# Minibinder mutations against the growth inhibitor PemK

The target was the growth inhibitor PemK from Arcobacteraceae.

Target sequence: MNILQYNIYTFNSENSEEMIYAVVLSPNEMNEVLKTVIVAPLCNQCDITPTTFLIDDITRVRLDQITTIEKINVDNYIAKINDSQIQKIKNTLDEMLIK

Starting binder sequence: MSLEEYLKKKVPSLESLKEYRKNSEKNSAIRAGQIANVLAQKIGKEEKKKILKENLSEDLYERLISFGDVSEEELKEAHFVIIDYFIENPEKLN

Here is the predicted structure of the unmutated complex.
Amino acid sequence: MNILQYNIYTFNSENSEEMIYAVVLSPNEMNEVLKTVIVAPLCNQCDITPTTFLIDDITRVRLDQITTIEKINVDNYIAKINDSQIQKIKNTLDEMLIK
Amino acid sequence: MSLEEYLKKKVPSLESLKEYRKNSEKNSAIRAGQIANVLAQKIGKEEKKKILKENLSEDLYERLISFGDVSEEELKEAHFVIIDYFIENPEKLN
Repeated sequence: MNILQYNIYTFNSENSEEMIYAVVLSPNEMNEVLKTVIVAPLCNQCDITPTTFLIDDITRVRLDQITTIEKINVDNYIAKINDSQIQKIKNTLDEMLIK
Repeated sequence: MSLEEYLKKKVPSLESLKEYRKNSEKNSAIRAGQIANVLAQKIGKEEKKKILKENLSEDLYERLISFGDVSEEELKEAHFVIIDYFIENPEKLN
């Protein structure tokens, strides 16, 4: 099973029948060896904040809601994000967590 | 409202799919994947795999079902196979 950084997947939720849409943030070196990946969930009607922003015309990523999900829960390949979207995520994480 | 619930409300009239497909070059890959995923739930995983296998190269199909690396264009192609299936079989939208 080969879950890749900066791809968007759906994941099954253990506590809900709803799927979680999320972008993978953990590096591929971790994704290859661990049972889990680190992700940020997506939403479309959550408030825009410095850590929650649009990555397309309706979809928002919630970087303040980073969580860990087991790889076995992956359901579907949704998308790859582009370099501009990746850079915005990186800049935000740097400001949130490193500074 | 969850993103899944939102997407289900915004997708799947035949007219909206045709309009989306007409403008697909301008739409994000994320949007294509979200629409295709909501539609695929109407037919289930096995029928989705059958449709993909019949309409994609064997190499691309195998990489998709094993979560292998694919290009943005390849993933979009797969999503459009699903979207086009529902445009061609609109009774399945119900």

All structures and effects on binding described here were computational predictions, not measurements.

## Step 1: asparagine 37 to phenylalanine

Binder Asn37, in helix 3, hydrogen-bonded to target Tyr21 and Asn76 and lay against Ile78. Introduced into the starting design, the first reference, phenylalanine produced a loss in predicted binding. The ring touched target Thr10, Met19, Asn76 and Ile78, but this contact probably could not repay the lost hydrogen bonds.

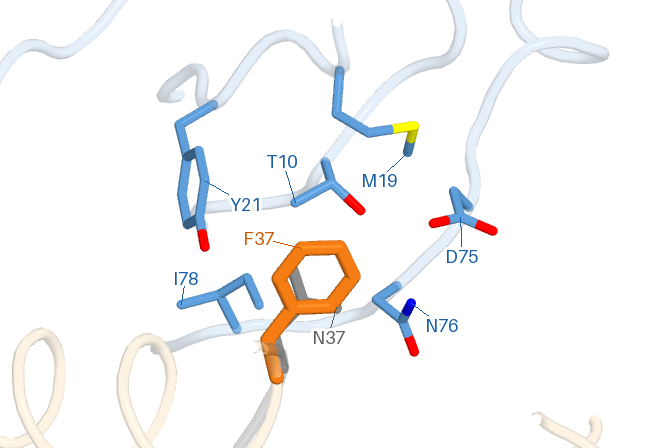
Asparagine 37 (old side chain, gray) to phenylalanine (new, orange), with target residues including Tyr21, Asn76 and Ile78 in blue. Here and below, any dashes link polar atoms that lie close in one sampled model; a bond that most other predictions lack is treated as absent in the text.

## Step 2: valine 70 to phenylalanine, histidine 79 to glutamate

Binder Val70, in a loop, rested on target Tyr77 and made a backbone hydrogen bond to Lys80. Binder His79, in helix 6, touched target Ile78 and hydrogen-bonded to its backbone. With phenylalanine and glutamate in place, the binder was predicted to fall far short of the reference. No reliable bound arrangement emerged, and neither mutation could be singled out.

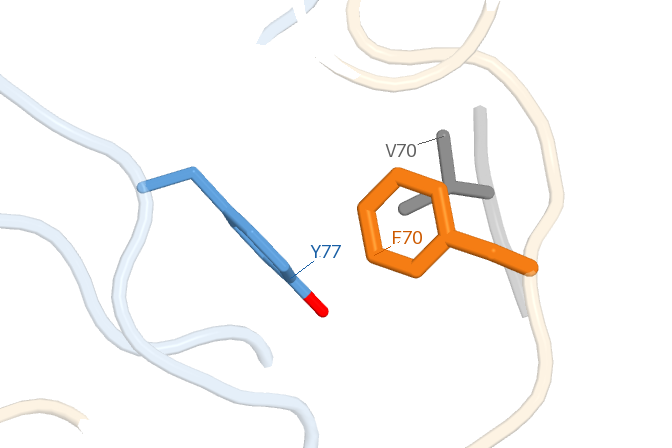
Valine 70 to phenylalanine, beside target Tyr77.

## Step 3: histidine 79 to phenylalanine

Binder His79, the partner of target Ile78, was next changed alone. Relative to the reference, phenylalanine seemed to strongly disfavor formation of the modelled complex. Again the binder could not be placed with confidence. Phenylalanine keeps a ring but cannot hydrogen-bond, suggesting that histidine's link to the target backbone mattered.

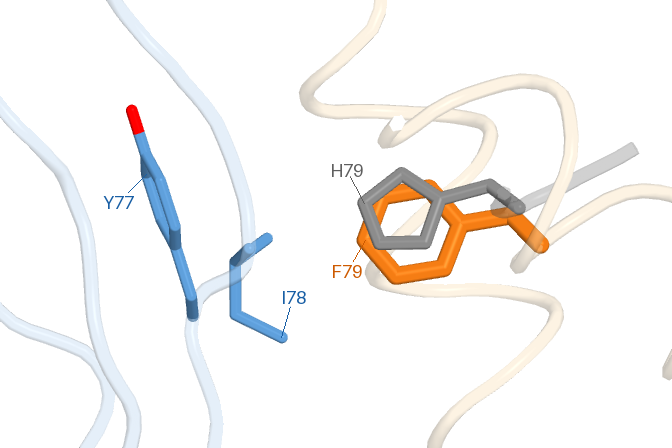
Histidine 79 to phenylalanine, with target Tyr77 and Ile78.

## Step 4: glutamate 5 to isoleucine, leucine 75 to glutamate

Binder Glu5, in helix 1, sat near the like-charged target Glu18, while binder Leu75, in helix 6, covered target Tyr77, Ile78 and Ala79. In the double variant, the predicted interaction was weakened.

The binder shifted, bringing its Ile5 against target Pro41. Its Glu75 hydrogen-bonded to target Tyr77 and the Lys80 backbone but left Ile78. Placing a charge on this largely nonpolar patch may have outweighed any relief of repulsion, though the mutations were not separated.

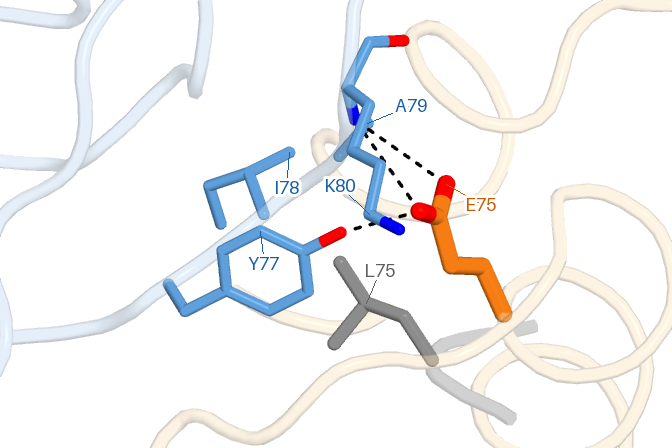
Leucine 75 to glutamate, with target Tyr77 through Lys80.

## Step 5: leucine 75 to glutamine

Binder Leu75, over target Tyr77 through Ala79, became the polar but uncharged glutamine. This variant was expected to bind less tightly than the reference. Gln75 hydrogen-bonded to the backbone of target Ile78 but lost Ala79, and binder Val70 lost its bond to target Lys80. Leucine's nonpolar fit was apparently worth more than the new polar contact.

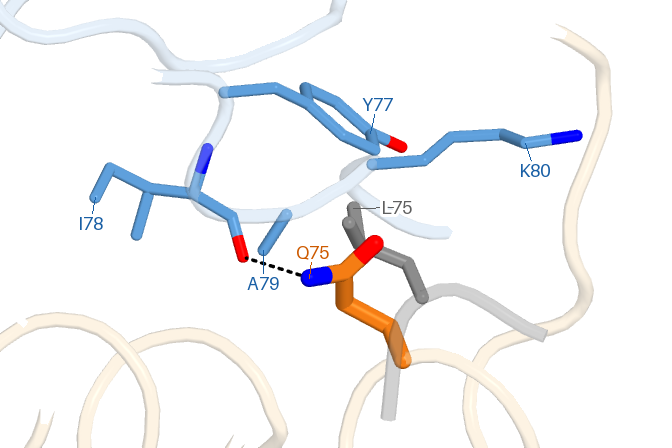
Leucine 75 to glutamine, with target Tyr77 through Lys80.

## Step 6: valine 70 to leucine

Binder Val70, which met target Tyr77 and Lys80, was lengthened by one carbon. Introduced into the reference, leucine produced a large gain in computed binding, and this variant became the reference.

Leu70 stayed against target Tyr77, and its backbone hydrogen bond now went to that residue instead of Lys80. Binder Ala29 also reached target Ala79. The longer side chain, branching farther from the backbone, may have seated the loop better against the tyrosine.

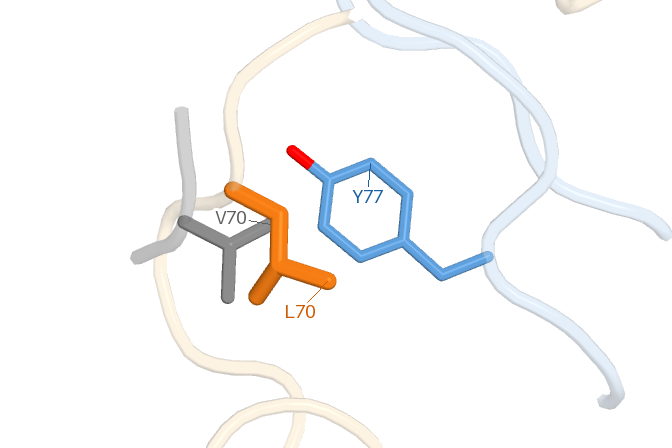
Valine 70 to leucine, beside target Tyr77.

## Step 7: methionine 1 to serine

Met1, at the binder's amino terminus, had no lasting contact with the target. With serine in place, the binder roughly matched the reference in the prediction, and the mutation was not kept. Serine found no steady partner either, as expected outside the interface.

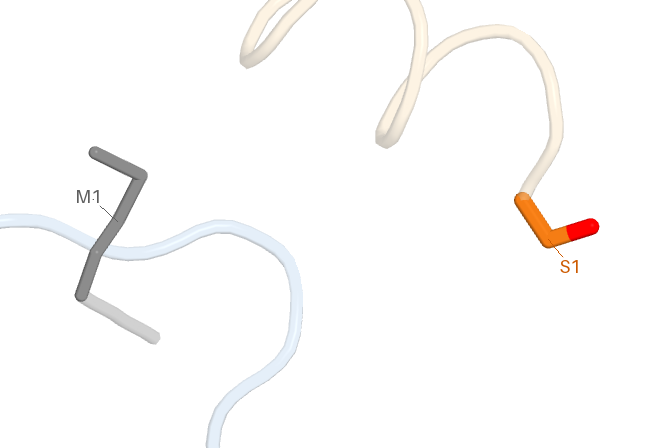
Methionine 1 to serine, with the old binder laid onto the new pose and no target residue near enough to draw.

## Step 8: glutamate 72 to tryptophan

Binder Glu72, in helix 6, only grazed target Lys80. Relative to the reference, tryptophan was predicted to disfavor complex formation sharply. It contacted target Lys80 and Ile81 and hydrogen-bonded to the Lys80 backbone. However, binder Ala29 left target Ala79, binder Leu75 left target Ile78, and binder Leu70 lost its backbone bond. Accommodating the bulky ring probably disturbed the neighboring interface.

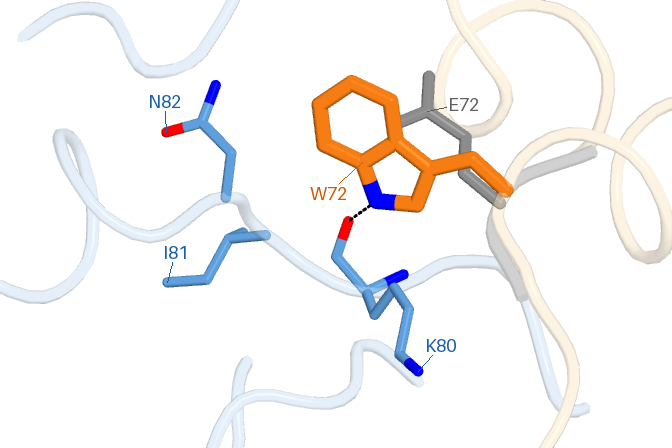
Glutamate 72 to tryptophan, with target Lys80, Ile81 and Asn82.

## Step 9: phenylalanine 67 to leucine, leucine 70 to valine

In the binder's loop, Phe67 nestled among target Tyr9, Val74, Asp75, Asn76 and Tyr77, and binder Leu70 adjoined the same Tyr77. In the variant with both side chains reduced, the modelled interaction was greatly weakened. Leu67 reached only target Val74, while Val70 still touched target Tyr77. Undoing step 6 could explain much of the loss, so the cost of removing the ring remained uncertain.

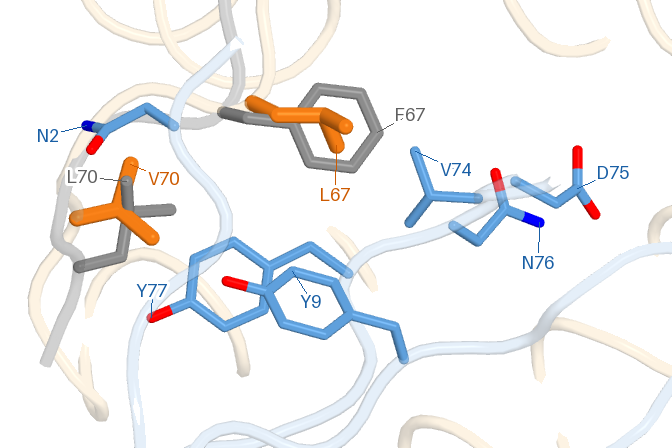
Phenylalanine 67 to leucine and leucine 70 to valine, with target residues including Tyr9, Val74 and Tyr77.

## Step 10: alanine 29 to arginine, glutamine 34 to methionine

In binder helix 3, Ala29 touched target Ala79, and Gln34 lay against target Tyr21 and hydrogen-bonded to Asn44. The double variant was predicted to bind less tightly than the reference. Arg29 merely brushed target Ile78 and Ala79, and Met34 kept target Tyr21 without the hydrogen bond. Arginine may have suited this nonpolar spot poorly, but its effect was not isolated.

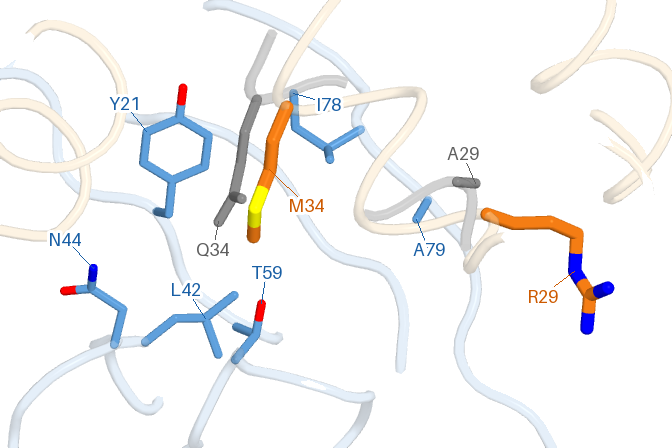
Alanine 29 to arginine and glutamine 34 to methionine, with target residues including Tyr21, Asn44 and Ala79.

## Step 11: leucine 70 to aspartate

Binder Leu70 met target Tyr77 through both packing and a backbone hydrogen bond. Introduced into the reference, aspartate produced a large loss in predicted binding. Asp70 made a backbone bond to target Lys80 but left Tyr77, and contacts elsewhere with target Leu4, Ile78 and Ala79 were lost. A short, charged side chain was probably a poor cover for the aromatic ring.

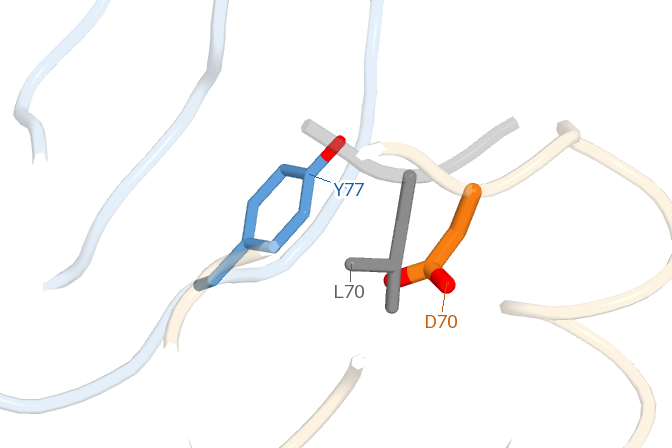
Leucine 70 to aspartate, beside target Tyr77.

## Step 12: isoleucine 30 to leucine, glutamine 41 to arginine

In binder helix 3, Ile30 sat among target Ile8, Ile55, Thr59 and Ala79, while Gln41 skimmed target Met19. With leucine and arginine in place, the binder outperformed the reference in the prediction, and both mutations were carried forward.

Leu30 kept those neighbors except Ile55, Arg41 had no steady partner, and binder Arg31 gained a salt bridge to target Asp56. Repacking at position 30 may have helped that bridge form, but neither mutation could be credited alone.

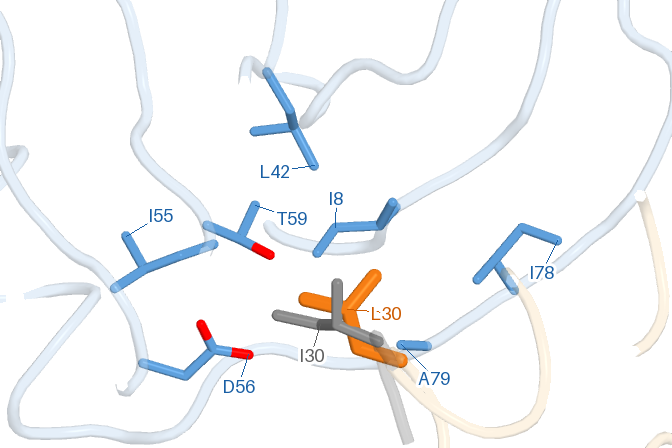
Isoleucine 30 to leucine, with target residues including Ile8, Asp56, Thr59 and Ala79.

## Step 13: tyrosine 6 to methionine, glutamine 34 to methionine

Binder Tyr6, in helix 1, touched target Asn44. Binder Gln34 leaned on target Tyr21 and in this reference hydrogen-bonded to Thr59. The methionines seemed to leave predicted complex formation essentially unaffected and were not kept. Met6 made no lasting contact and Met34 retained only target Tyr21, suggesting that the lost interactions contributed little.

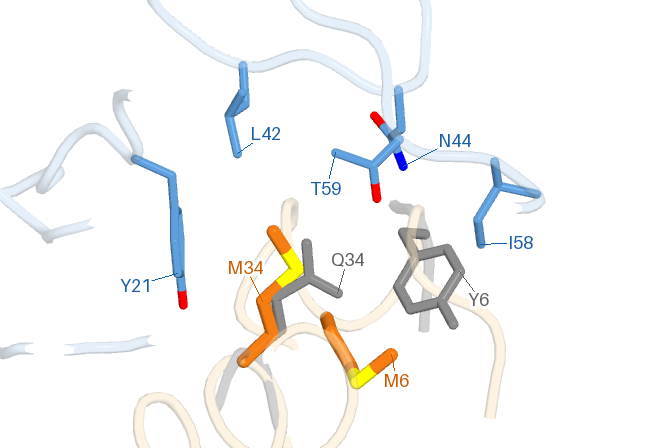
Tyrosine 6 and glutamine 34 to methionine, with target residues including Tyr21, Asn44 and Thr59.

## Step 14: leucine 75 to tryptophan

Binder Leu75, still covering target Tyr77 through Ala79, became a large aromatic residue. In the tryptophan variant, the computed interaction was severely weakened. There was no dependable pose from which to read contacts, but the site plausibly limited size as well as polarity.

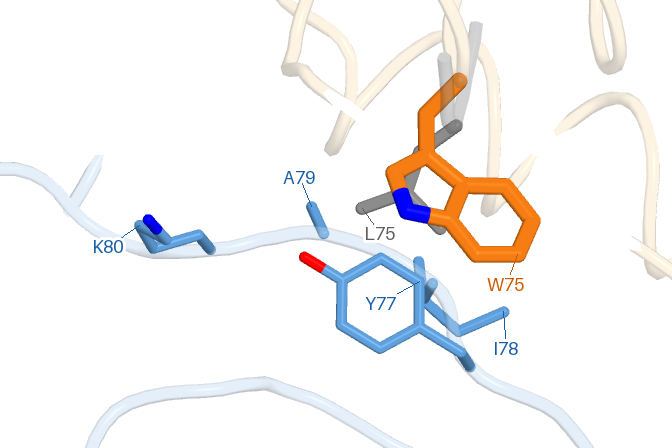
Leucine 75 to tryptophan, with target Tyr77 through Lys80.

## Step 15: glutamine 34 to methionine, lysine 48 to glutamine

Binder Gln34 contacted target Tyr21 and Thr59, and binder Lys48, in helix 4, hydrogen-bonded to target Asn76. The double variant was expected to bind about as tightly as the reference, which stayed unchanged. Met34 lay against the same target residues, and Gln48 preserved the bond to Asn76, so each seemed an adequate substitute. Binder Leu70 lost its backbone bond to target Tyr77, suggesting that this bond alone did not explain leucine's advantage.

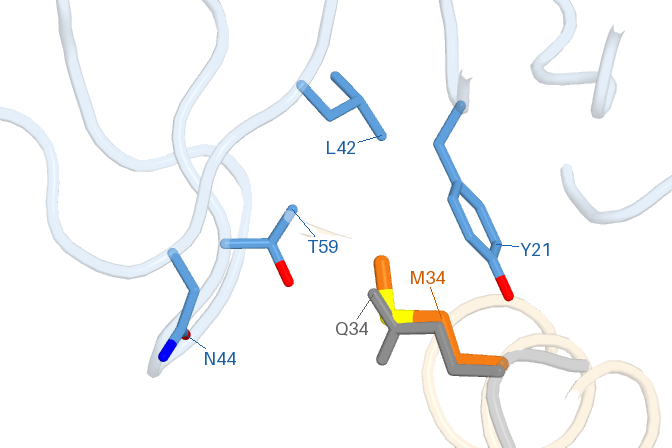
Glutamine 34 to methionine, with target Tyr21, Leu42, Asn44 and Thr59.

## Step 16: leucine 3 to phenylalanine, leucine 75 to glutamate

Binder Leu3, in helix 1, had no stable target contact in this reference, whereas binder Leu75 spanned target Tyr77 through Ala79. Introduced together, the mutations produced a large loss in modelled binding. Phe3 reached target Tyr21 and Leu42 through Asn44, while Glu75 again traded target Ile78 for hydrogen bonds. Given steps 4 and 5, losing Leu75 was the likelier cause.

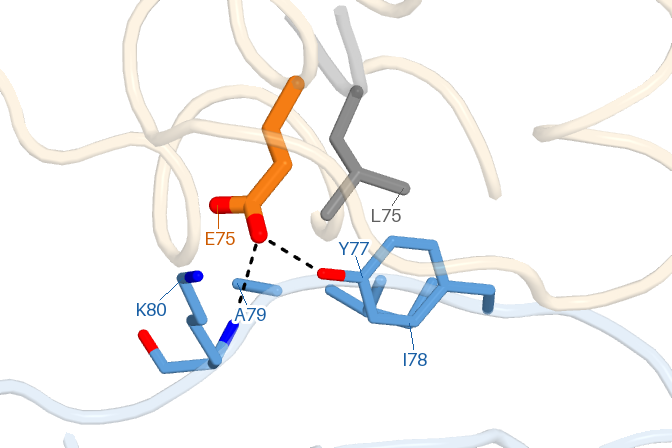
Leucine 75 to glutamate, beside target Tyr77 through Lys80.

## Step 17: asparagine 37 to glutamine, leucine 70 to lysine

Binder Asn37 hydrogen-bonded to target Tyr21 and Asn76. Binder Leu70 rested on target Tyr77, with backbone bonds to it and Lys80. With glutamine and lysine in place, the binder was predicted to underperform the reference.

Gln37 bonded to target Asp75 and Asn76 but left Tyr21, and Lys70 touched target Tyr77 without the backbone bond to it. Either the extra length at position 37 or the charge at 70 could have been responsible.

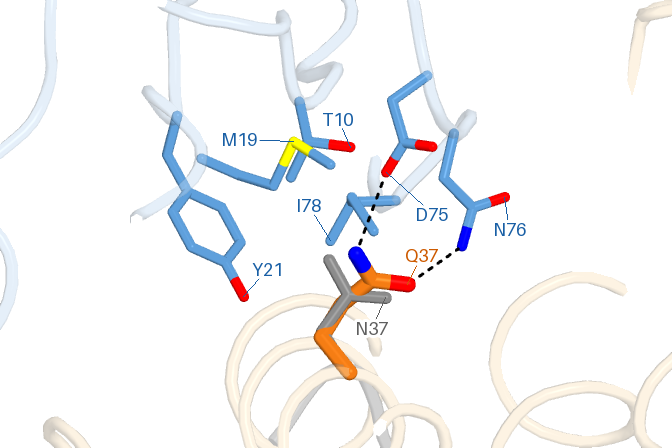
Asparagine 37 to glutamine, with target residues including Tyr21, Asp75 and Asn76.

## Step 18: leucine 64 to histidine

Binder Leu64, in helix 5, made no persistent target contact. Relative to the reference, histidine seemed to leave computed complex formation about the same and was not kept. It lightly touched target Asn76, while binder Lys45 and Lys48 lost their links to target Asp75 and Asn76, respectively. Those polar links therefore appeared dispensable.

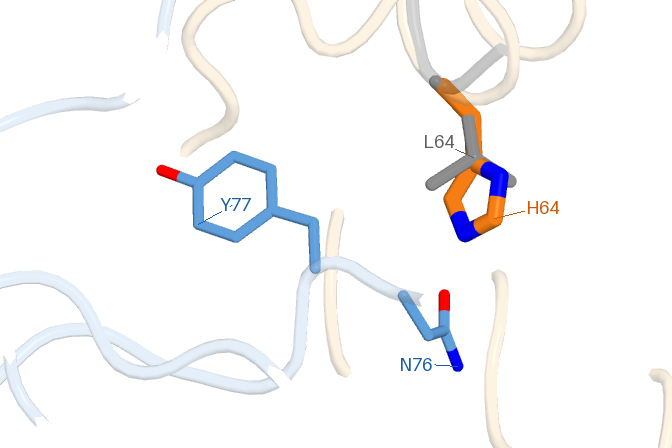
Leucine 64 to histidine, with target Asn76 and Tyr77.

## Final design and target preferences

The best design came from step 12 and carried isoleucine 30 to leucine, glutamine 41 to arginine and valine 70 to leucine. It was predicted to bind far better than the start, with a confidently modelled interface.

Final binder sequence: MSLEEYLKKKVPSLESLKEYRKNSEKNSALRAGQIANVLARKIGKEEKKKILKENLSEDLYERLISFGDLSEEELKEAHFVIIDYFIENPEKLN

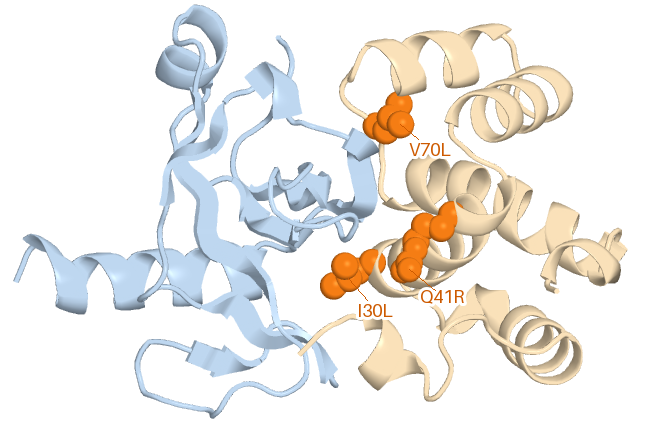
The whole final complex, with the target pale blue, the binder pale orange and side chains that differ from the start as orange spheres.

The predictions favored close, mostly nonpolar coverage of the target strand around Tyr77, Ile78 and Ala79. Leucine was the best residue tried at binder positions 70 and 75, and histidine, able to bond to the target backbone, was best at 79. Binder Phe67 probably added useful aromatic contact, although it was never changed alone.

In binder helix 3, the predictions favored a short hydrogen-bonding side chain, Asn37, facing target Tyr21 and Asn76. Binder Leu30 and Arg41 were favored as a pair, with Arg31 bridging to target Asp56 and Asp57. Binder positions 1, 6, 34, 48 and 64 appeared more tolerant.

The predictions disfavored polar or oversized residues at binder position 75, aspartate at 70, phenylalanine at 37 or 79, and tryptophan at 72. New hydrogen bonds and peripheral contacts generally did not make up for a disturbed fit along the target strand.